How can a small protein grip a surface where greasy side chains lie among acidic and basic ones? Covering the former is favorable, but burying a charge or a backbone polar group costs energy unless a partner replaces the lost water. Here a 63-residue minibinder faces that problem on a helix-turn-helix protein from Actinomycetes.

Target sequence: MARSQEPSHSPTLRARRLALELTRRREVAGLSRDEVSQRLEWSSSTLFRIETGRSKPQPRSVRELLDLYGVTGAEKDGLIQLARDARKPGWWHSFRDVLPNPYEVYIGLEAGAATIRTFEPIMVPGLLQTADYARAMIRGGPQEMDPDEIERRVQVRMARQEILGRADRPRLWAVMDEAALHRRVGGDEIMRGQLHHLVETAERGRTTIQVVSFGAGAHAGTTGPFVILDFPEPTDPDVVYLETIPEGLYLDGAKDVSSFMLAFDRLRAAALHPDDSVALIQRVADATK

Starting binder sequence: QEYKVYDDQQLRYIARFFFAHVENPDSAAAREQVVQFAADEMKLSPASKERVRELFEELYAAR

Predicted starting complex, target first:
Amino acid sequence: MARSQEPSHSPTLRARRLALELTRRREVAGLSRDEVSQRLEWSSSTLFRIETGRSKPQPRSVRELLDLYGVTGAEKDGLIQLARDARKPGWWHSFRDVLPNPYEVYIGLEAGAATIRTFEPIMVPGLLQTADYARAMIRGGPQEMDPDEIERRVQVRMARQEILGRADRPRLWAVMDEAALHRRVGGDEIMRGQLHHLVETAERGRTTIQVVSFGAGAHAGTTGPFVILDFPEPTDPDVVYLETIPEGLYLDGAKDVSSFMLAFDRLRAAALHPDDSVALIQRVADATK
Amino acid sequence: QEYKVYDDQQLRYIARFFFAHVENPDSAAAREQVVQFAADEMKLSPASKERVRELFEELYAAR
């Protein structure tokens, strides 16, 4: 019971595992997606979405697939149960009114991560934002929103951060461009509070925060922000999330993951050491008035 | 109906992701089916769809 609701076993992560297993079983059965889709009278895209993790199949649909693939017994029962578990609501379910589908998927993967590596060139990473900073960022965004919607989005941003307080909390490694420290989001008081929060978080020793100073010049993060997630189970492939891709794309091919991991390694090598980074953040906070 | 805007590097990531899911890469029809699927899922403009089609051919040739 408690195990099925643990962050490392999030419904989104279970849907991803199911997608991989269903793909493997179809391949073992020697069936193409077209043959399966024709047999089940599904649209050509339905199975593709299931196998790429872009949709969560109903347990009935999973049973149909497994019957066609010749999977029986305890193995079949286990995969059907995985499908049920994948469809359980996560904590973000009550916020679906303000969550575009790609962001909802990201939050689900984030909730199950063992390590979160994030690079932010122009803003404070969302997991490290105060409520006031988040509100100012959301209010200043490109879309007009009424106050209730703004507050709902702030609540999502704060609820995401609860993963950092769990006993099985992920390790967070955040690299920021120095520019993110100087943009006075929400004005001097709000920004100073945000900078103090970064210092306090780093001093507790649970999160590594580094800053690429202006003096470092060009760096490996010129393509924009990104996140790399890894997971407790070795069979859950690492994932790169690119927030700048509007419909969401979760890169998990070995070359893509290696490329972004190399970029992250270069960013942290160009960044100030964690202690020097915290000292810089403190100096900027002291100068913000 | 509404298309999303992607730069060329983003289209390369999109193409690499979807091409990995082409079951029979030797089949031009199978490749095209997945190009169309990528266009639908990522809301690609006709120009972006054509670029992804070109990138699929590059990925196929590099096999």
């Amino acid at each position: 019971m408690a195990r099925s609701q643990e962050p490392s076993h999030s419904p989104t992560l279970r849907a991803r595992r199911l997608a991989l297993e269903l793909t493997r079983r179809r391949e073992v059965a020697g069936l193409s997606r077209d043959e399966v889709s024709q047999r089940l009278e599904w649209s050509s895209s339905t199975l593709f979405r299931i196998e790429t993790g872009r949709s969560k199949p109903q347990p009935r649909s999973v049973r149909e697939l497994l019957d066609l693939y010749g999977v029986t017994g305890a193995e079949k029962d286990g995969l059907i149960q995985l499908a049920r578990d994948a469809r359980k609501p996560g904590w973000w379910h009550s916020f679906r009114d303000v969550l575009p589908n790609p962001y909802e998927v990201y939050i689900g993967l984030e909730a199950g991560a063992a390590t979160i590596r994030t690079f932010e060139p122009i803003m404070v990473p969302g997991l490290l934002q105060t409520a006031d900073y988040a509100r100012a960022m959301i209010r200043g965004g490109p879309q007009e929103m009424d106050p209730d919607e703004i507050e709902r989005r702030v609540q999502v941003r704060m609820a995401r951060q609860e993963i950092l307080g769990r006993a099985d909390r992920p390790r967070l490694w955040a690299v920021m461009d120095e520019a993110a420290l100087h943009r006075r989001v929400g004005g001097d008081e709000i920004m100073r509070g945000q900078l103090h929060h970064l210092v306090e978080t780093a001093e507790r020793g649970r999160t590594t925060i580094q800053v690429v100073s202006f003096g470092a010049g060009a760096h490996a993060g010129t393509t924009g922000p990104f996140v790399i997630l890894d997971f407790p189970e070795p069979t859950d492939p690492d994932v790169v999330y690119l927030e700048t891709i509007p419909e969401g794309l979760y890169l998990d091919g070995a070359k893509d993951v290696s490329s972004f991991m190399l970029a992250f390694d270069r960013l942290r090598a160009a960044a100030l050491h964690p202690d020097d980074s915290v000292a810089l953040i403190q100096r900027v906070a002291d100068a913000t008035k | 109906q509404e298309y999303k805007v992607y730069d060329d590097q983003q289209l390369r990531y999109i193409a690499r992701f979807f091409f990995a899911h082409v079951e029979n890469p030797d089949s031009a029809a199978a490749r095209e089916q997945v190009v169309q699927f990528a266009a639908d899922e990522m809301k690609l403009s006709p120009a972006s769809k054509e670029r992804v089609r070109e990138l699929f051919e590059e990925l196929y040739a590099a096999r």

All structures and outcomes here are computed, with no affinity measurements behind them. Each variant makes one or more swaps in the incumbent, the best binder so far, and is compared with it.

What happens with p.Phe17Ile in helix 1 and p.Glu41Pro in helix 2?

Prediction: The pair destabilizes the complex. Neither the start nor this variant docks reliably, so contacts cannot explain it, although proline generally disrupts helices. The start remains the incumbent.

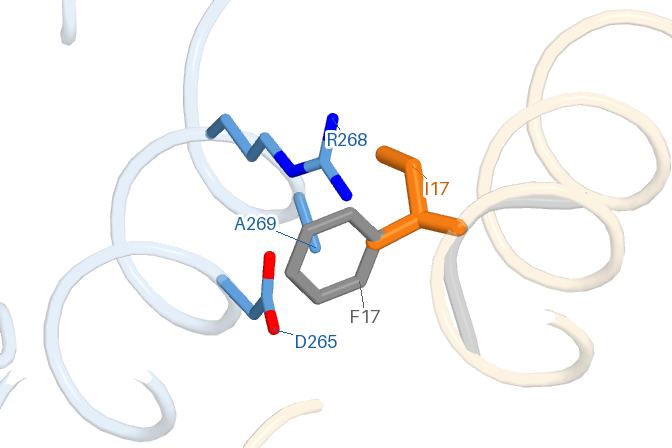
Overlay of p.Phe17Ile near target Asp265, Arg268 and Ala269, with the old side chain gray, the new one orange and target residues blue. Each close-up shows one of several predicted models, with close polar atoms joined by dashes; the text counts only contacts that most of the models share.

How does the binder respond to p.Glu23Tyr in its connecting loop and p.Phe37Leu in helix 2?

Prediction: These swaps are also expected to destabilize the complex, and are dropped. The binder's placement is again too uncertain to show why.

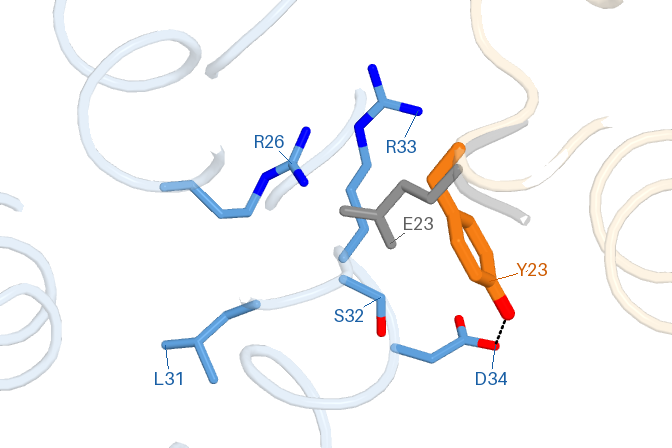
The p.Glu23Tyr swap beside target Arg26, Ser32 and Arg33.

What follows from p.Ile14Tyr in helix 1 and p.Met42Asn in helix 2?

Prediction: Modelled stability is about unchanged. Binder Tyr14 hydrogen-bonds to target Glu247 and rests on Leu249, while binder Asn42 only grazes target Arg54 and Glu247. These contacts bring no clear advantage, so the start stays.

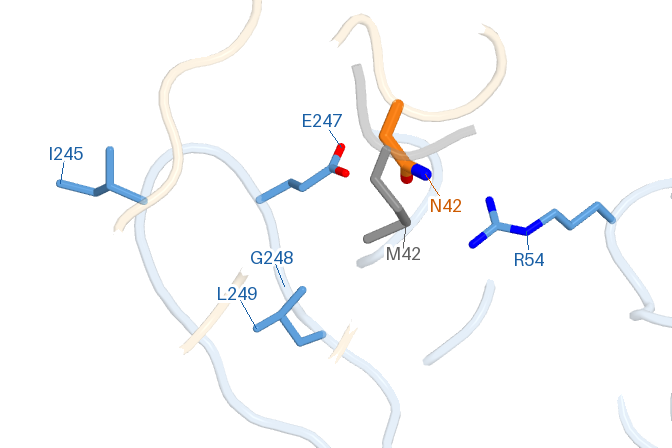
The p.Met42Asn swap near target Arg54, Glu247 and Leu249.

What about p.Arg16Met in helix 1 with p.Met42Tyr?

Prediction: The pair is predicted to stabilize the complex greatly. Binder Met16 lies against target Leu251 and Asp256, and binder Tyr42 hydrogen-bonds to target Arg54 while contacting Glu247 and Leu249. A flexible nonpolar chain and a polar-tipped ring plausibly suit this mixed surface, though their contributions cannot be separated. Both swaps carry forward.

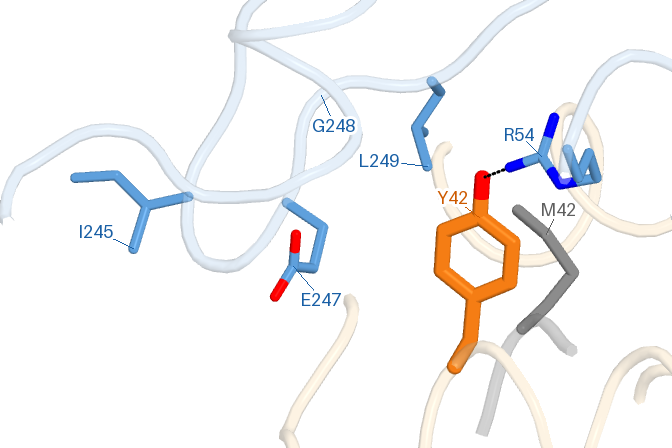
The p.Met42Tyr swap near target Arg54, Glu247 and Leu249.

How do p.Phe37Trp and p.Tyr42Lys fare?

Prediction: They strongly destabilize the modelled complex. The incumbent's Phe37 sits against target Ser44, Ser45 and Phe48, whereas the variant has no dependable placement. Tryptophan may be too bulky, and lysine may repel target Arg54 where tyrosine forms a hydrogen bond. Neither is kept.

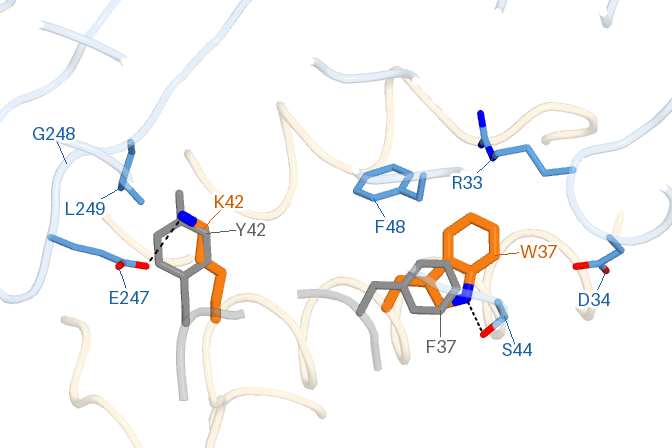
The p.Phe37Trp and p.Tyr42Lys swaps with target Ser44, Phe48, Glu247 and Leu249.

What is the effect of p.Phe17Leu with p.Glu23Lys?

Prediction: Severe destabilization is expected, and the incumbent stays. Binder Phe17 contacts target Arg54, Tyr250, Leu251 and Asp252, while binder Glu23 forms a salt bridge with target Arg26 and a hydrogen bond to the Arg33 backbone. The variant cannot be placed with confidence. Repulsion between lysine and those arginines is a plausible cause, but losing the ring may also matter.

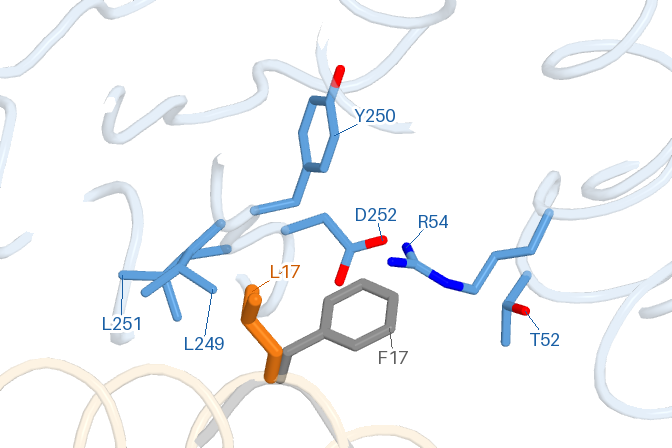
Overlay of p.Phe17Leu near target Arg54, Tyr250, Leu251 and Asp252.

What comes of p.Glu23Asp with p.Tyr42Phe?

Prediction: Computed stability stays about level. Binder Asp23 preserves the salt bridge and backbone hydrogen bond but approaches negatively charged target Glu27. Binder Phe42 touches target Arg54, Ile245 and Glu247 without tyrosine's hydrogen bond. The effects may be small or may cancel, and neither swap is adopted here.

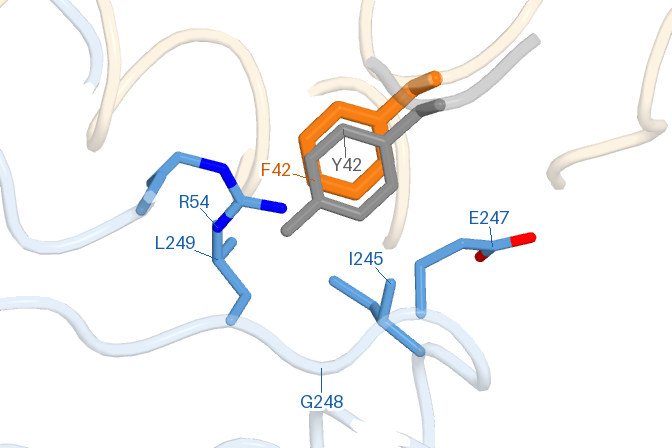
The p.Tyr42Phe swap near target Arg54, Ile245 and Glu247.

What if p.Glu23Asp comes with p.Ala30Asp in helix 2?

Prediction: This combination is predicted to stabilize the complex and becomes the incumbent. Binder Asp23 again pairs with target Arg26. Binder Ala30 has no persistent partner, and its replacement sits near the like charge of target Asp34. That would ordinarily be unfavorable, so the contacts do not explain the gain.

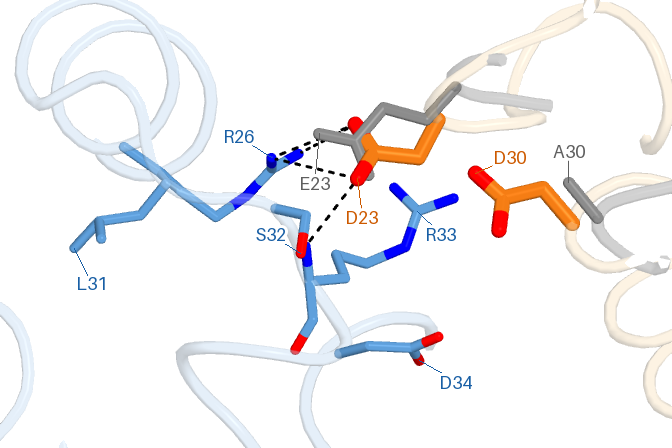
The p.Glu23Asp and p.Ala30Asp swaps beside target Arg26, Arg33 and Asp34.

How do p.Tyr13Leu and p.Phe17Gln, both in helix 1, affect the complex?

Prediction: Together they stabilize it in the model, and both carry forward. Binder Leu13 keeps tyrosine's contacts with target Leu242 and Leu249 but loses Leu251 and Phe260. Binder Gln17 trades the ring's broad contact for a hydrogen bond to the target Tyr250 backbone, perhaps satisfying a polar group that phenylalanine cannot. Meanwhile, target Arg54 gains contact with binder Phe18 and loses its hydrogen bond to binder Tyr42.

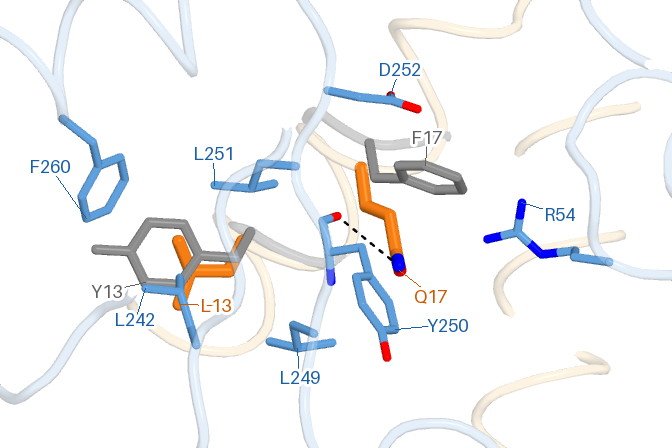
The p.Tyr13Leu and p.Phe17Gln swaps among target Leu242, Leu249, Tyr250, Leu251 and Phe260.

Where do p.Ile14Thr and p.Asp30Glu lead?

Prediction: They are expected to destabilize the complex greatly, and are discarded. Binder Glu30 exchanges the like-charge encounter for a salt bridge with target Arg33, while binder Thr14, like isoleucine, only brushes target Leu249. These contacts leave the loss unexplained. Threonine might weaken the binder's own helix or core, but neither swap is tested alone.

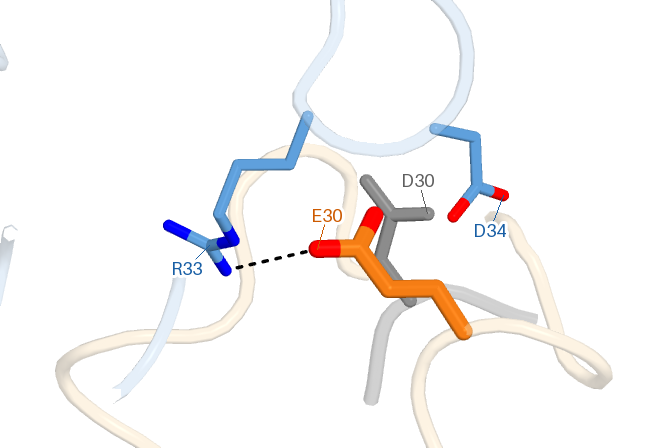
The p.Asp30Glu swap beside target Arg33 and Asp34.

What does p.Val34Lys in helix 2 do alone?

Prediction: It destabilizes the computed complex, so valine stays. Both side chains meet target Phe48, but lysine brings positive charge near target Arg33, whose backbone hydrogen bond to binder Asp23 disappears. New contacts from binder Tyr6 and Gln10 to target Ile245 apparently do not compensate.

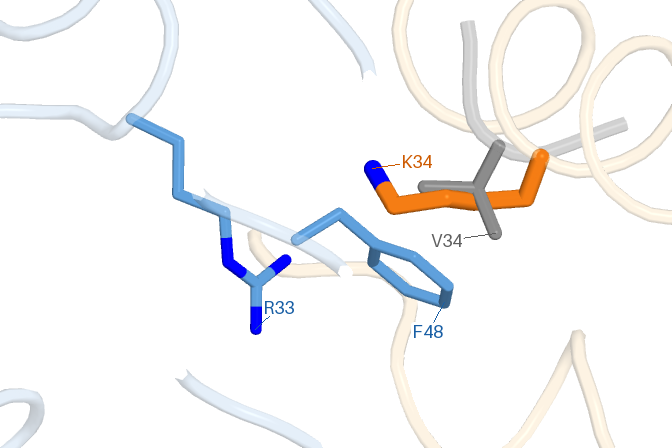
The p.Val34Lys swap near target Arg33 and Phe48.

How does a variant with p.Leu13Ile and p.Asp23Ser compare?

Prediction: The swaps are predicted to destabilize the complex sharply. Binder Ile13 adds contact with target Leu251. Binder Ser23 hydrogen-bonds to target Arg33 but gives up the salt bridge to Arg26. The missing charge is a likely cause, although isoleucine's branching may also suit the helix less well. The incumbent holds.

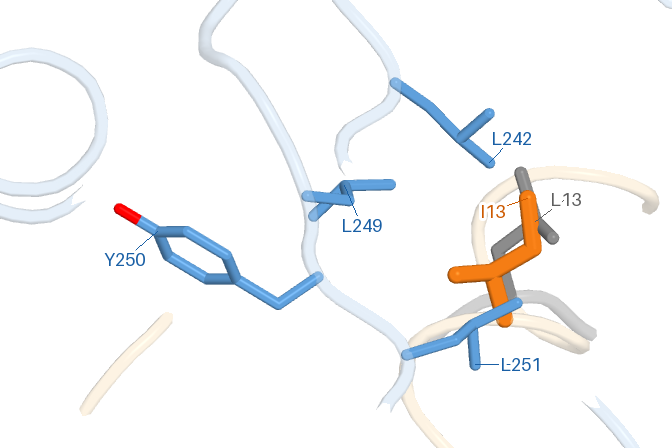
The p.Leu13Ile swap among target Leu242, Leu249 and Leu251.

What results from p.Leu13Tyr by itself?

Prediction: Restoring tyrosine is expected to stabilize the complex, and the swap is kept. The ring reaches target Leu251 and Phe260 as well as Leu242 and Leu249, presumably covering this hydrophobic patch more fully than leucine. This suggests that the earlier gain comes from binder Gln17, despite the accompanying leucine.

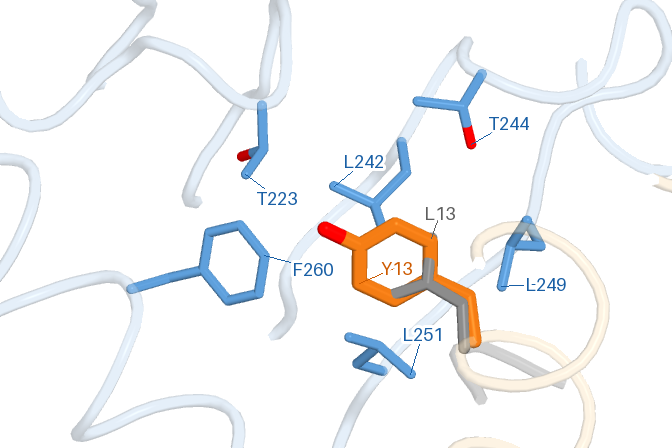
The p.Leu13Tyr swap among target Leu242, Leu249, Leu251 and Phe260.

What happens when p.Asp23Glu accompanies p.Phe37His?

Prediction: The pair destabilizes the modelled complex and is dropped. Binder Glu23 retains the salt bridge to target Arg26. Binder His37 touches target Ser45 and Phe48 but loses Ser44, and binder His21 loses its hydrogen bond to target Asp252. The smaller, more polar ring may fit less well, though the longer acid could contribute.

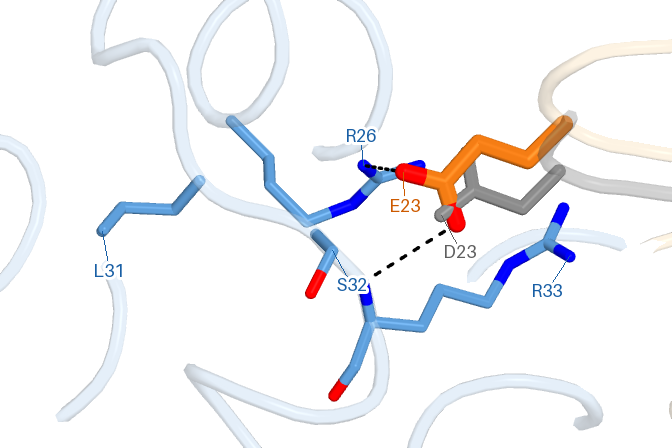
The p.Asp23Glu swap beside target Arg26, Ser32 and Arg33.

The best design overall carries p.Arg16Met, p.Phe17Gln, p.Glu23Asp, p.Ala30Asp and p.Met42Tyr. It is predicted to form a far more stable complex than the start, with a confidently modelled interface.

Final binder sequence: QEYKVYDDQQLRYIAMQFFAHVDNPDSAADREQVVQFAADEYKLSPASKERVRELFEELYAAR

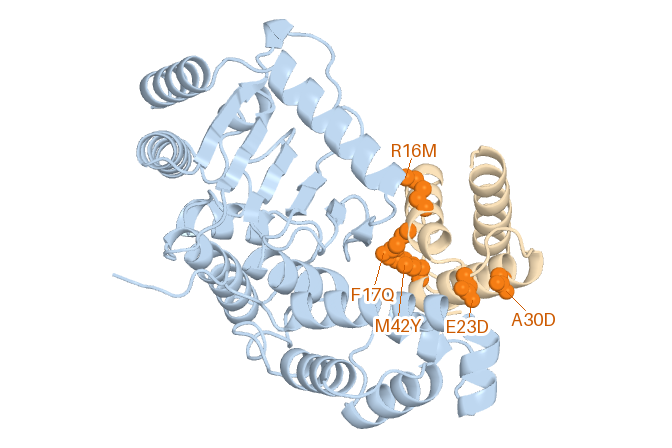
The whole final complex, with the target pale blue, the binder pale orange and side chains that differ from the start as orange spheres.

On binder helix 1, the predictions favor a large aromatic residue, Tyr13, over the patch formed by target Leu242, Leu249, Leu251 and Phe260. Alongside it, binder Met16 supplies nonpolar contact and Gln17 offers an amide to the target Tyr250 backbone. Binder His21 adds a hydrogen bond to target Asp252. In the binder's loop, an acid at position 23 is favored opposite target Arg26.

Around target Phe48, the preferred design keeps hydrophobic binder residues Phe18, Val34 and Phe37. Salt bridges join binder Lys4 to target Glu247 and binder Glu41 to target Arg54. An aromatic residue appears suitable at binder position 42, though its hydroxyl seems dispensable, and binder Asp30 is retained without a clear explanation.

The predictions argue against lysine at binder position 34 and, less certainly because those swaps come in pairs, at 23 and 42, all near target arginines. With the same caution, they disfavor removing the loop's acid, replacing binder Phe37, or putting threonine at binder position 14 or proline at 41. An added salt bridge does not by itself guarantee a better predicted complex.